A minibinder against a bacterial type-4 uracil-DNA glycosylase

We start with a 64-residue minibinder that lays its first helix and the following loop against a mostly helical surface of its target, with its second helix also reaching the site. The target is a bacterial type-4 uracil-DNA glycosylase, a repair enzyme that removes uracil from DNA.

The target sequence is: MIDLSNKVSTCHKCPLAKMRRHVVFGEGDVNSDILLIGEAPGFHEDQRGKPFVGEAGQLLDKILAAINLNRKNLYITNVLKCRPPKNRDPEPYERAACFPILQKQIEIIKPKYILVLGRIAAHVLLNTSRPLSNLRNRVYRKYGALMVITYHPAALLRNANLKRDTWEDVQVFQKCFSGTYNGDVIDLDNL

The starting design is: MTEYEQHRNAVQGLIHYIDWRFNDPRSREGQDERRFRREEREAIRELRRAIREFRRFLRENPDQ

Backbone model:
Amino acid sequence: MIDLSNKVSTCHKCPLAKMRRHVVFGEGDVNSDILLIGEAPGFHEDQRGKPFVGEAGQLLDKILAAINLNRKNLYITNVLKCRPPKNRDPEPYERAACFPILQKQIEIIKPKYILVLGRIAAHVLLNTSRPLSNLRNRVYRKYGALMVITYHPAALLRNANLKRDTWEDVQVFQKCFSGTYNGDVIDLDNL
Amino acid sequence: MTEYEQHRNAVQGLIHYIDWRFNDPRSREGQDERRFRREEREAIRELRRAIREFRRFLRENPDQ
């Protein structure tokens, strides 16, 4: 992990390298069974070089506490490691250029459980263009892990109506990592 | 995780959920007030149920 982080700290594989202040590689316990994957760094993440440290990150900490998780006992990263200008959505070529880094992180961590936060992360990981409303409320198997998809915390700050569905999704995720999930699993590893 | 910890986590989880769902001033912005209050009452009812189940567990397992 350290060697990959050092290489990525000077990455120039896409134009965002000229726009970022800091690479936001990821943070947490590399031996954790639990991996969280968001979309991209925002303003505060870019300044600090750390994921989810702004208002959306503070809400994420409260959501994690509600399912008895602490960010120190899991690993957190994004699909993109560099901030898009003005927090715009990542372009397809930016996602494609940065995705191999996330794949290596997944291979190193070997998570048993993955929580996917937001549409962009879901689209990249599932290779789909379907709306997030069609992708949530399900459990997938991918990368040898149980995967749950929900809304990004930044979307909850803009639209509090999404908070109830997010609560349902993270309770399903809690059942997965607690060993009490008994529902259907969409197996994407054995298509 | 023990059965005691499962009950404690269920109660604590609902307390945290009510806080981030209903005690955030932004959670009320743009929301129908009647629906917001109804959903809050439902969450409080779930919390009361989780507390009752925890109390029942403690009565049935006094050495836990």
């Amino acid at each position: 992990m350290i060697d990959l982080s050092n290489k990525v700290s000077t990455c120039h594989k896409c134009p965002l390298a000229k726009m970022r202040r800091h690479v936001v590689f990821g943070e947490g316990d590399v031996n954790s069974d639990i991996l969280l994957i968001g979309e991209a760094p925002g303003f505060h993440e870019d300044q600090r070089g750390k994921p989810f440290v702004g208002e959306a990150g503070q809400l994420l900490d409260k959501i994690l506490a509600a399912i008895n998780l602490n960010r120190k006992n899991l690993y957190i990263t994004n699909v993109l490691k560099c901030r898009p200008p003005k927090n715009r959505d990542p372009e397809p070529y930016e996602r494609a250029a940065c995705f191999p880094i996330l794949q290596k992180q997944i291979e190193i961590i070997k998570p048993k459980y993955i929580l996917v936060l937001g549409r962009i992360a879901a689209h990249v990981l599932l290779n789909t263009s379907r709306p997030l409303s069609n992708l949530r409320n399900r459990v997938y198997r991918k990368y040898g892990a149980l995967m749950v998809i929900t809304y990004h915390p930044a979307a909850l700050l803009r639209n509090a109506n999404l908070k109830r569905d997010t609560w349902e999704d993270v309770q399903v995720f809690q059942k997965c990592f607690s060993g009490t999930y008994n529902g259907d699993v969409i197996d994407l590893d054995n298509l | 995780m023990t059965e005691y910890e499962q009950h404690r986590n269920a109660v604590q989880g609902l307390i945290h959920y009510i806080d981030w769902r209903f005690n955030d001033p932004r959670s009320r912005e743009g929301q129908d007030e009647r629906r917001f209050r109804r959903e809050e009452r439902e969450a409080i009812r779930e919390l009361r149920r989780a507390i009752r189940e925890f109390r029942r567990f403690l009565r049935e397992n006094p050495d836990q």

Along the binder's first helix, Asn9 rests against target Asn68, His16 covers target Ala65 and Ala66, and Tyr17 meets target Trp167. Binder Trp20 sits among the target's Leu59, Lys62, Ile63, Lys163 and Trp167, and its backbone hydrogen bonds to Lys163. That same lysine lies against binder Arg21, forms a salt bridge with binder Asp24 and hydrogen bonds to binder Ser27. Further salt bridges join binder Arg26 to target Glu55 and binder Glu39 to target Arg164.

All structures here are predictions, and every verdict on binding is computed rather than measured. Each design is built on the best one so far, which we call the parent, and is compared with it. Replacements are always in the binder.

We begin with Asp24Ser, in the loop, which ranks worse than the parent. The aspartate pairs its negative charge with target Lys163, whereas the shorter, neutral serine only grazes that lysine. The lost salt bridge is the likely cost, and we keep Asp24.

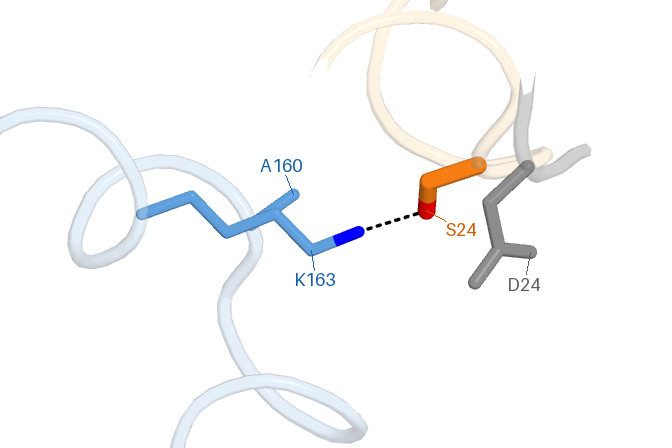
Asp24Ser is shown beside target Ala160 and Lys163, with the old side chain in gray, the new one in orange and the target's residues in blue. Dashes in these pictures mark polar contacts in a single prediction; the text counts only contacts that most of the models share.

Gly13Met, in the first helix, is strongly disfavored by the calculation. Glycine lies just within reach of target Ala66 and Trp167. Methionine presses against both, but binder Asn9 loses its contact with target Asn68. Added contact is not always a gain: a side chain here probably keeps the helix from settling close to the target.

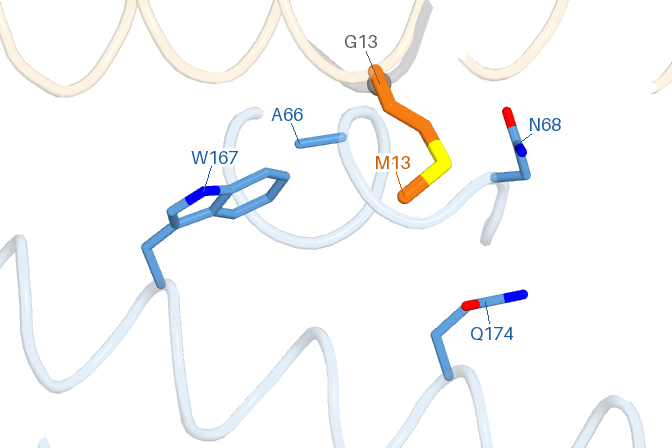
Gly13Met is shown with target Ala66, Asn68, Trp167 and Gln174.

Back in the loop, Arg26Lys ranks about level with the parent. Both side chains are long and positive, and both form a salt bridge with target Glu55, so arginine seems to offer nothing special in this setting. With no gain, the parent stands.

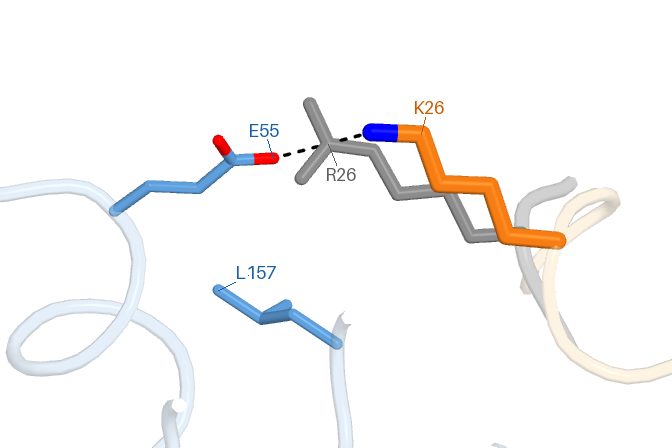
Arg26Lys appears next to target Glu55 and Leu157.

In the second helix, Arg35Tyr leaves the ranking essentially unchanged. The arginine brushes target Asn161, and the tyrosine brushes target Arg164 instead. Neither is much engaged, which may be why so large a change in chemistry matters so little. Arg35 stays.

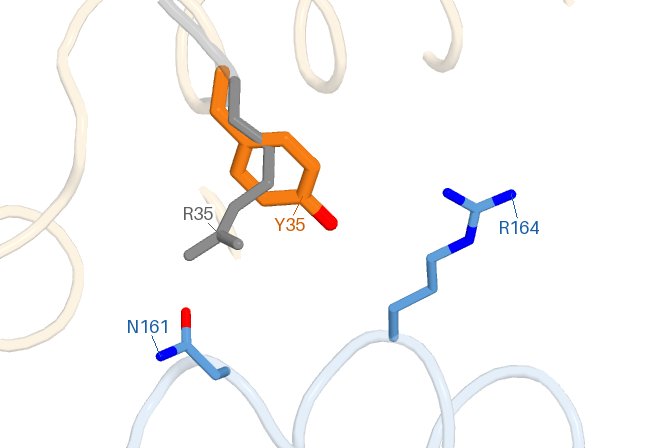
Arg35Tyr is drawn with target Asn161 and Arg164.

Asn9Ile, early in the first helix, is superior by the score. Old and new side chains both lie against target Asn68, so the contacts alone don't explain the gain. Isoleucine offers more nonpolar surface and generally suits a helix better than asparagine, and either property could help. This design becomes the parent.

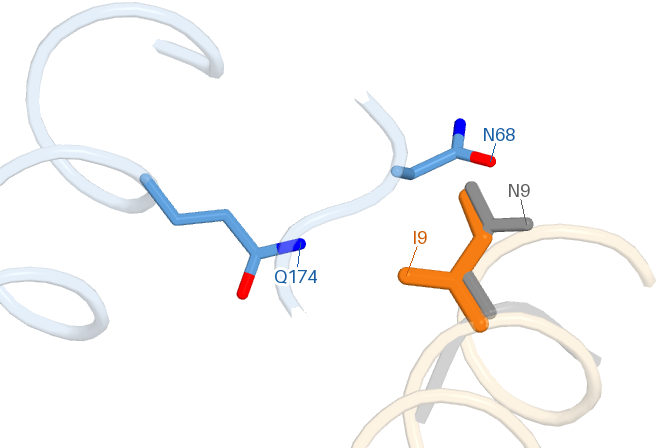
Asn9Ile is shown near target Asn68 and Gln174.

Farther along that helix, Arg21Gln ranks worse. Glutamine still leans on target Lys163, as arginine does, but it is shorter and uncharged. Reach or charge could be what matters, and the unchanged contact cannot tell us which.

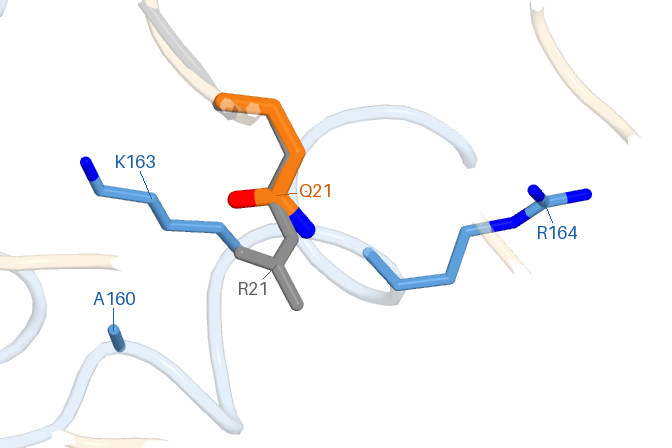
Arg21Gln appears with target Ala160, Lys163 and Arg164.

Now take Ile9His + Arg21Leu, which is far inferior by the score. In the parent, these first-helix positions touch target Asn68 and Lys163 respectively. With both replaced, the prediction cannot place the binder reliably, so we have no new contacts to read and cannot divide the loss between the replacements. Neither is kept.

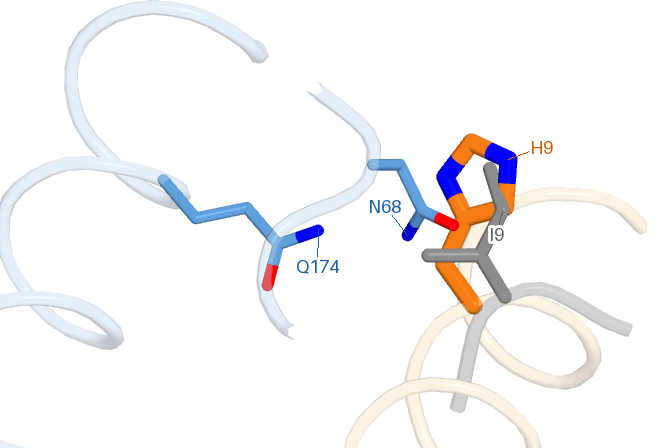
Ile9His is drawn beside target Asn68 and Gln174.

The calculation disfavors Arg21Lys. Lysine preserves the positive charge and the contact with target Lys163, and binder Gln31 even gains a hydrogen bond to target Asn161. Taken with the glutamine result, this suggests that charge alone is insufficient, and that arginine's length or broad, flat guanidinium group fits the spot better. We retain Arg21.

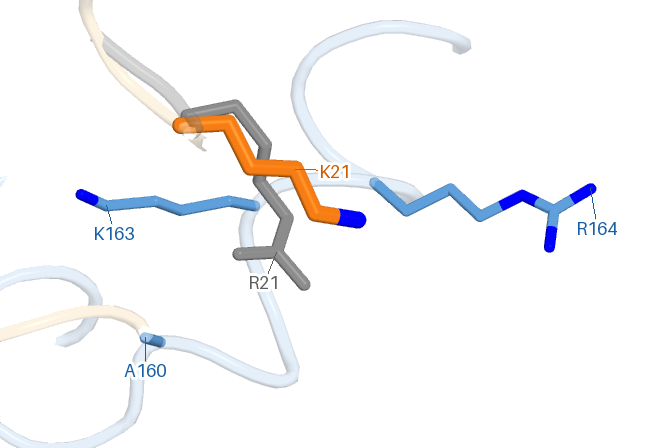
Arg21Lys is shown with target Ala160, Lys163 and Arg164.

His16Asp, in the first helix, ranks worse than the parent. The histidine ring spans target Ala65 and Ala66, while aspartate reaches only Ala66. A short, charged side chain is probably a poor cover for this small nonpolar patch, and the design is set aside.

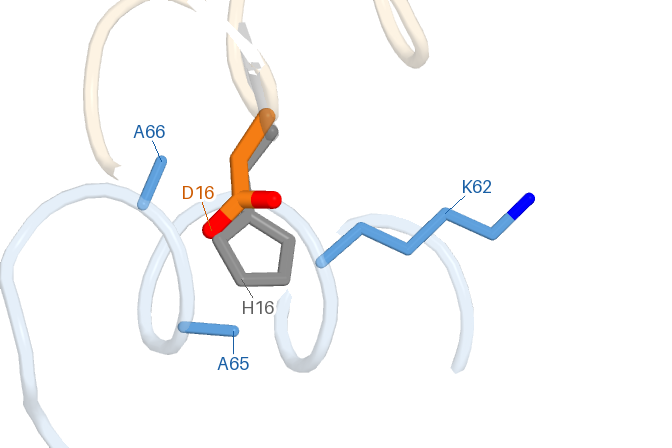
His16Asp appears alongside target Lys62, Ala65 and Ala66.

In the loop, Ser27Asp is favored by the calculation. Serine's hydrogen bond to target Lys163 becomes a salt bridge, so that lysine now has negative partners in both Asp24 and Asp27 of the binder. This is a plausible source of the gain, though the interface also shifts elsewhere. Binder Met1 picks up target Ser178, binder Tyr17 reaches target Arg164, and binder Arg21 meets target Ala160. Meanwhile binder Ile9 leaves target Asn68, and binder Arg26 gives up its salt bridge with target Glu55. We carry Asp27 forward along with Ile9.

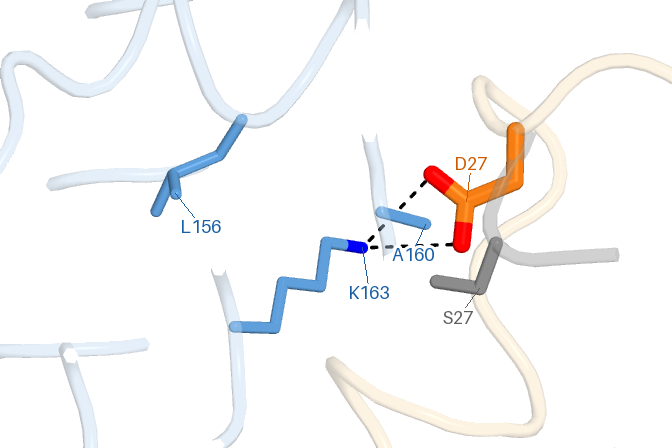
Ser27Asp is drawn with target Leu156, Ala160 and Lys163.

Arg21Trp + Arg26Tyr ranks far worse than this new parent. Before the change, Arg21 in the helix lies against target Ala160 and Lys163. Arg26 in the loop stretches over target Glu55, Leu59 and Leu157 and hydrogen bonds to target Gln58, although it sits near the like charge of target Lys62. Afterward, no dependable arrangement of the complex emerges. Rigid rings may fit poorly where flexible arginines lie, but either replacement could be responsible.

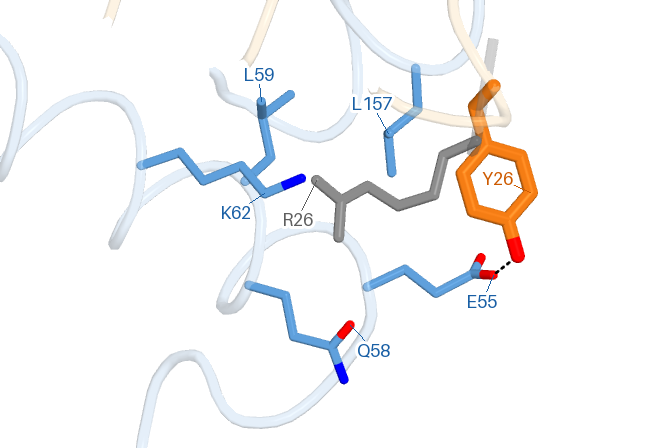
Arg26Tyr is shown among target Glu55, Gln58, Leu59, Lys62 and Leu157.

With Gly13Tyr, the design is far inferior by the score. Glycine skims target Ala66 and Trp167, and with tyrosine in its place the binder's position becomes uncertain. Both a flexible side chain and an aromatic one have now fared badly here, and the simplest inference is that there is too little room for bulk.

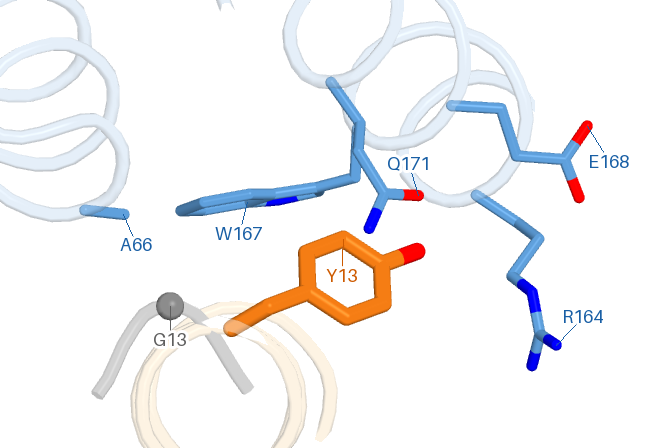
Gly13Tyr appears with target Ala66, Arg164, Trp167, Glu168 and Gln171.

Arg21Gln comes up again, now on the parent carrying Asp27, and it is strongly disfavored. Arginine touches target Ala160 and Lys163, while glutamine keeps only Lys163. The binder's Met1, Tyr17 and Arg26 also lose their respective contacts with target Ser178, Arg164 and Glu55, and a new salt bridge from binder Glu42 to target Arg164 does not make up the difference. The same replacement costs more in this parent, perhaps because Arg21 now supports more of the interface.

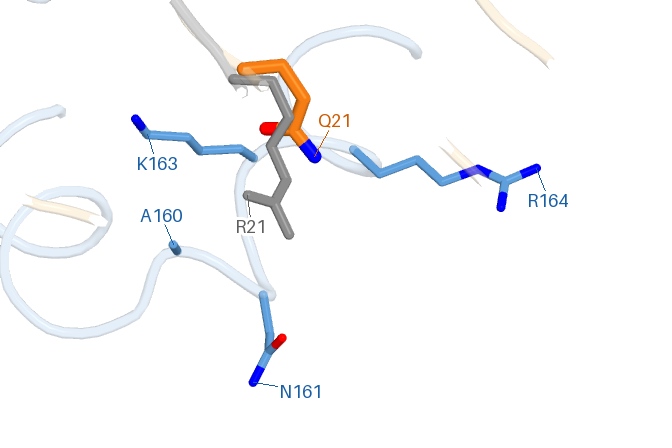
Arg21Gln is drawn beside target Ala160, Asn161, Lys163 and Arg164.

His16Arg + Arg28Pro ranks better than the parent. In the first helix, Arg16 still covers target Ala65 and Ala66 and adds a hydrogen bond to the backbone of Ala65. Arginine suits such a site, with a hydrocarbon stem to lie on the alanines and a tip that donates hydrogen bonds. In the loop, Arg28 has no consistent partner, whereas Pro28 rests on target Arg158. Proline may also stiffen the loop, and it removes a positive charge near a positive stretch of the target.

Elsewhere, binder Ile9 returns to target Asn68, binder Gln31 meets target Ala160, and binder Arg35 hydrogen bonds to the backbone of target Asn161. The contacts that binder Met1, Tyr17 and Arg21 gained with Ser27Asp disappear. We cannot credit either replacement alone, and both pass into the new parent.

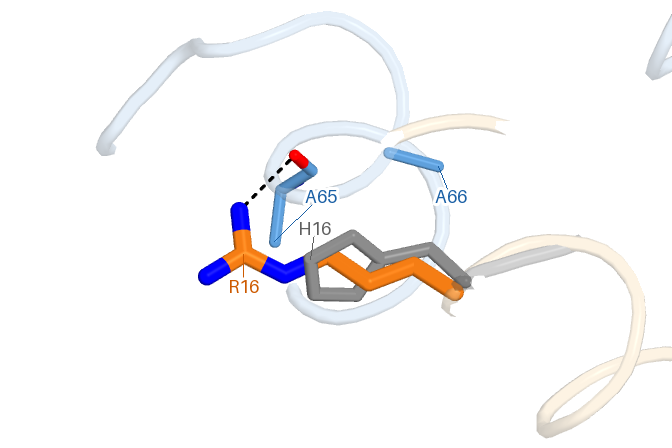
His16Arg is shown against target Ala65 and Ala66.

The calculation strongly disfavors Tyr17Ala, in the first helix. The tyrosine lies against target Trp167, and once it is cut back to a methyl group, the prediction finds no trustworthy placement for the binder. That aromatic contact probably helps seat the helix, and Tyr17 stays.

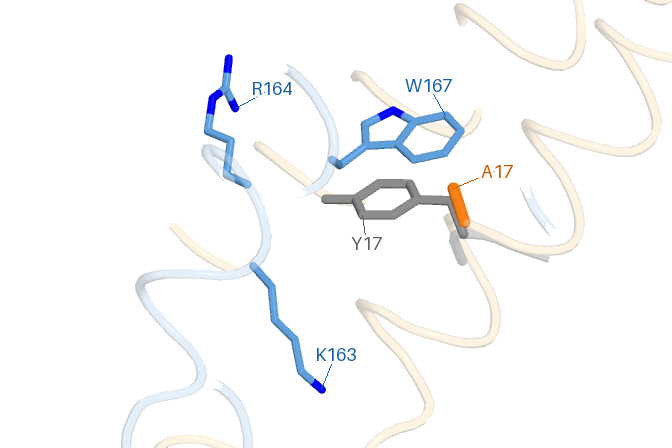
Tyr17Ala appears with target Lys163, Arg164 and Trp167.

The best design overall is therefore Asn9Ile + His16Arg + Ser27Asp + Arg28Pro. It ranks far better than the starting design, and its interface is predicted with confidence.

Its sequence is: MTEYEQHRIAVQGLIRYIDWRFNDPRDPEGQDERRFRREEREAIRELRRAIREFRRFLRENPDQ

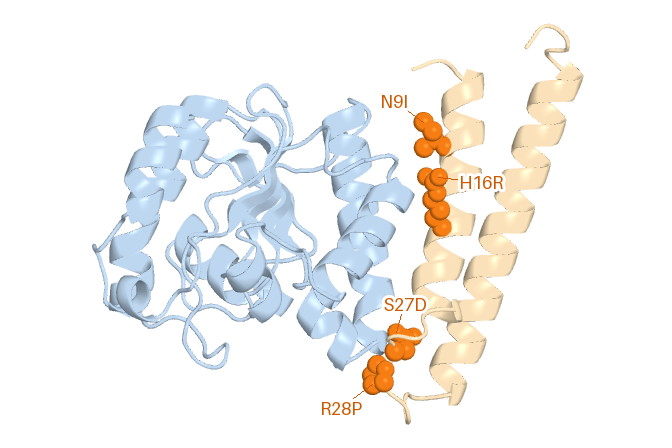
The whole final complex is shown with the target in pale blue, the binder in pale orange and the side chains that differ from the start as orange spheres.

So what does this target want from a binder? The predictions favor a helix that brings aromatic side chains to target Trp167 and keeps tiny glycine at binder position 13. Binder Tyr17 and Trp20 supply the rings, with Leu14 alongside. Trp20 also reaches target Leu59 and Ile63, though its importance is inferred from contacts alone, since it is never replaced. On the same helix, the predictions favor isoleucine at position 9, beside target Asn68, and a side chain at position 16 long enough to cover target Ala65 and Ala66. Binder Asp19, also untested, pairs with target Lys62 in the final model.

Around target Lys163, the predictions favor negative charge from the binder's loop, at Asp24 and Asp27, together with arginine at position 21. Binder Arg16 and Pro28 are favored as a pair, while positions 26 and 35 tolerate lysine and tyrosine respectively, at least in the starting design. What the predictions advise against is bulk at position 13, aspartate at 16, losing the ring at 17, trading away the arginine at 21 even for lysine, and removing the negative charge at 24.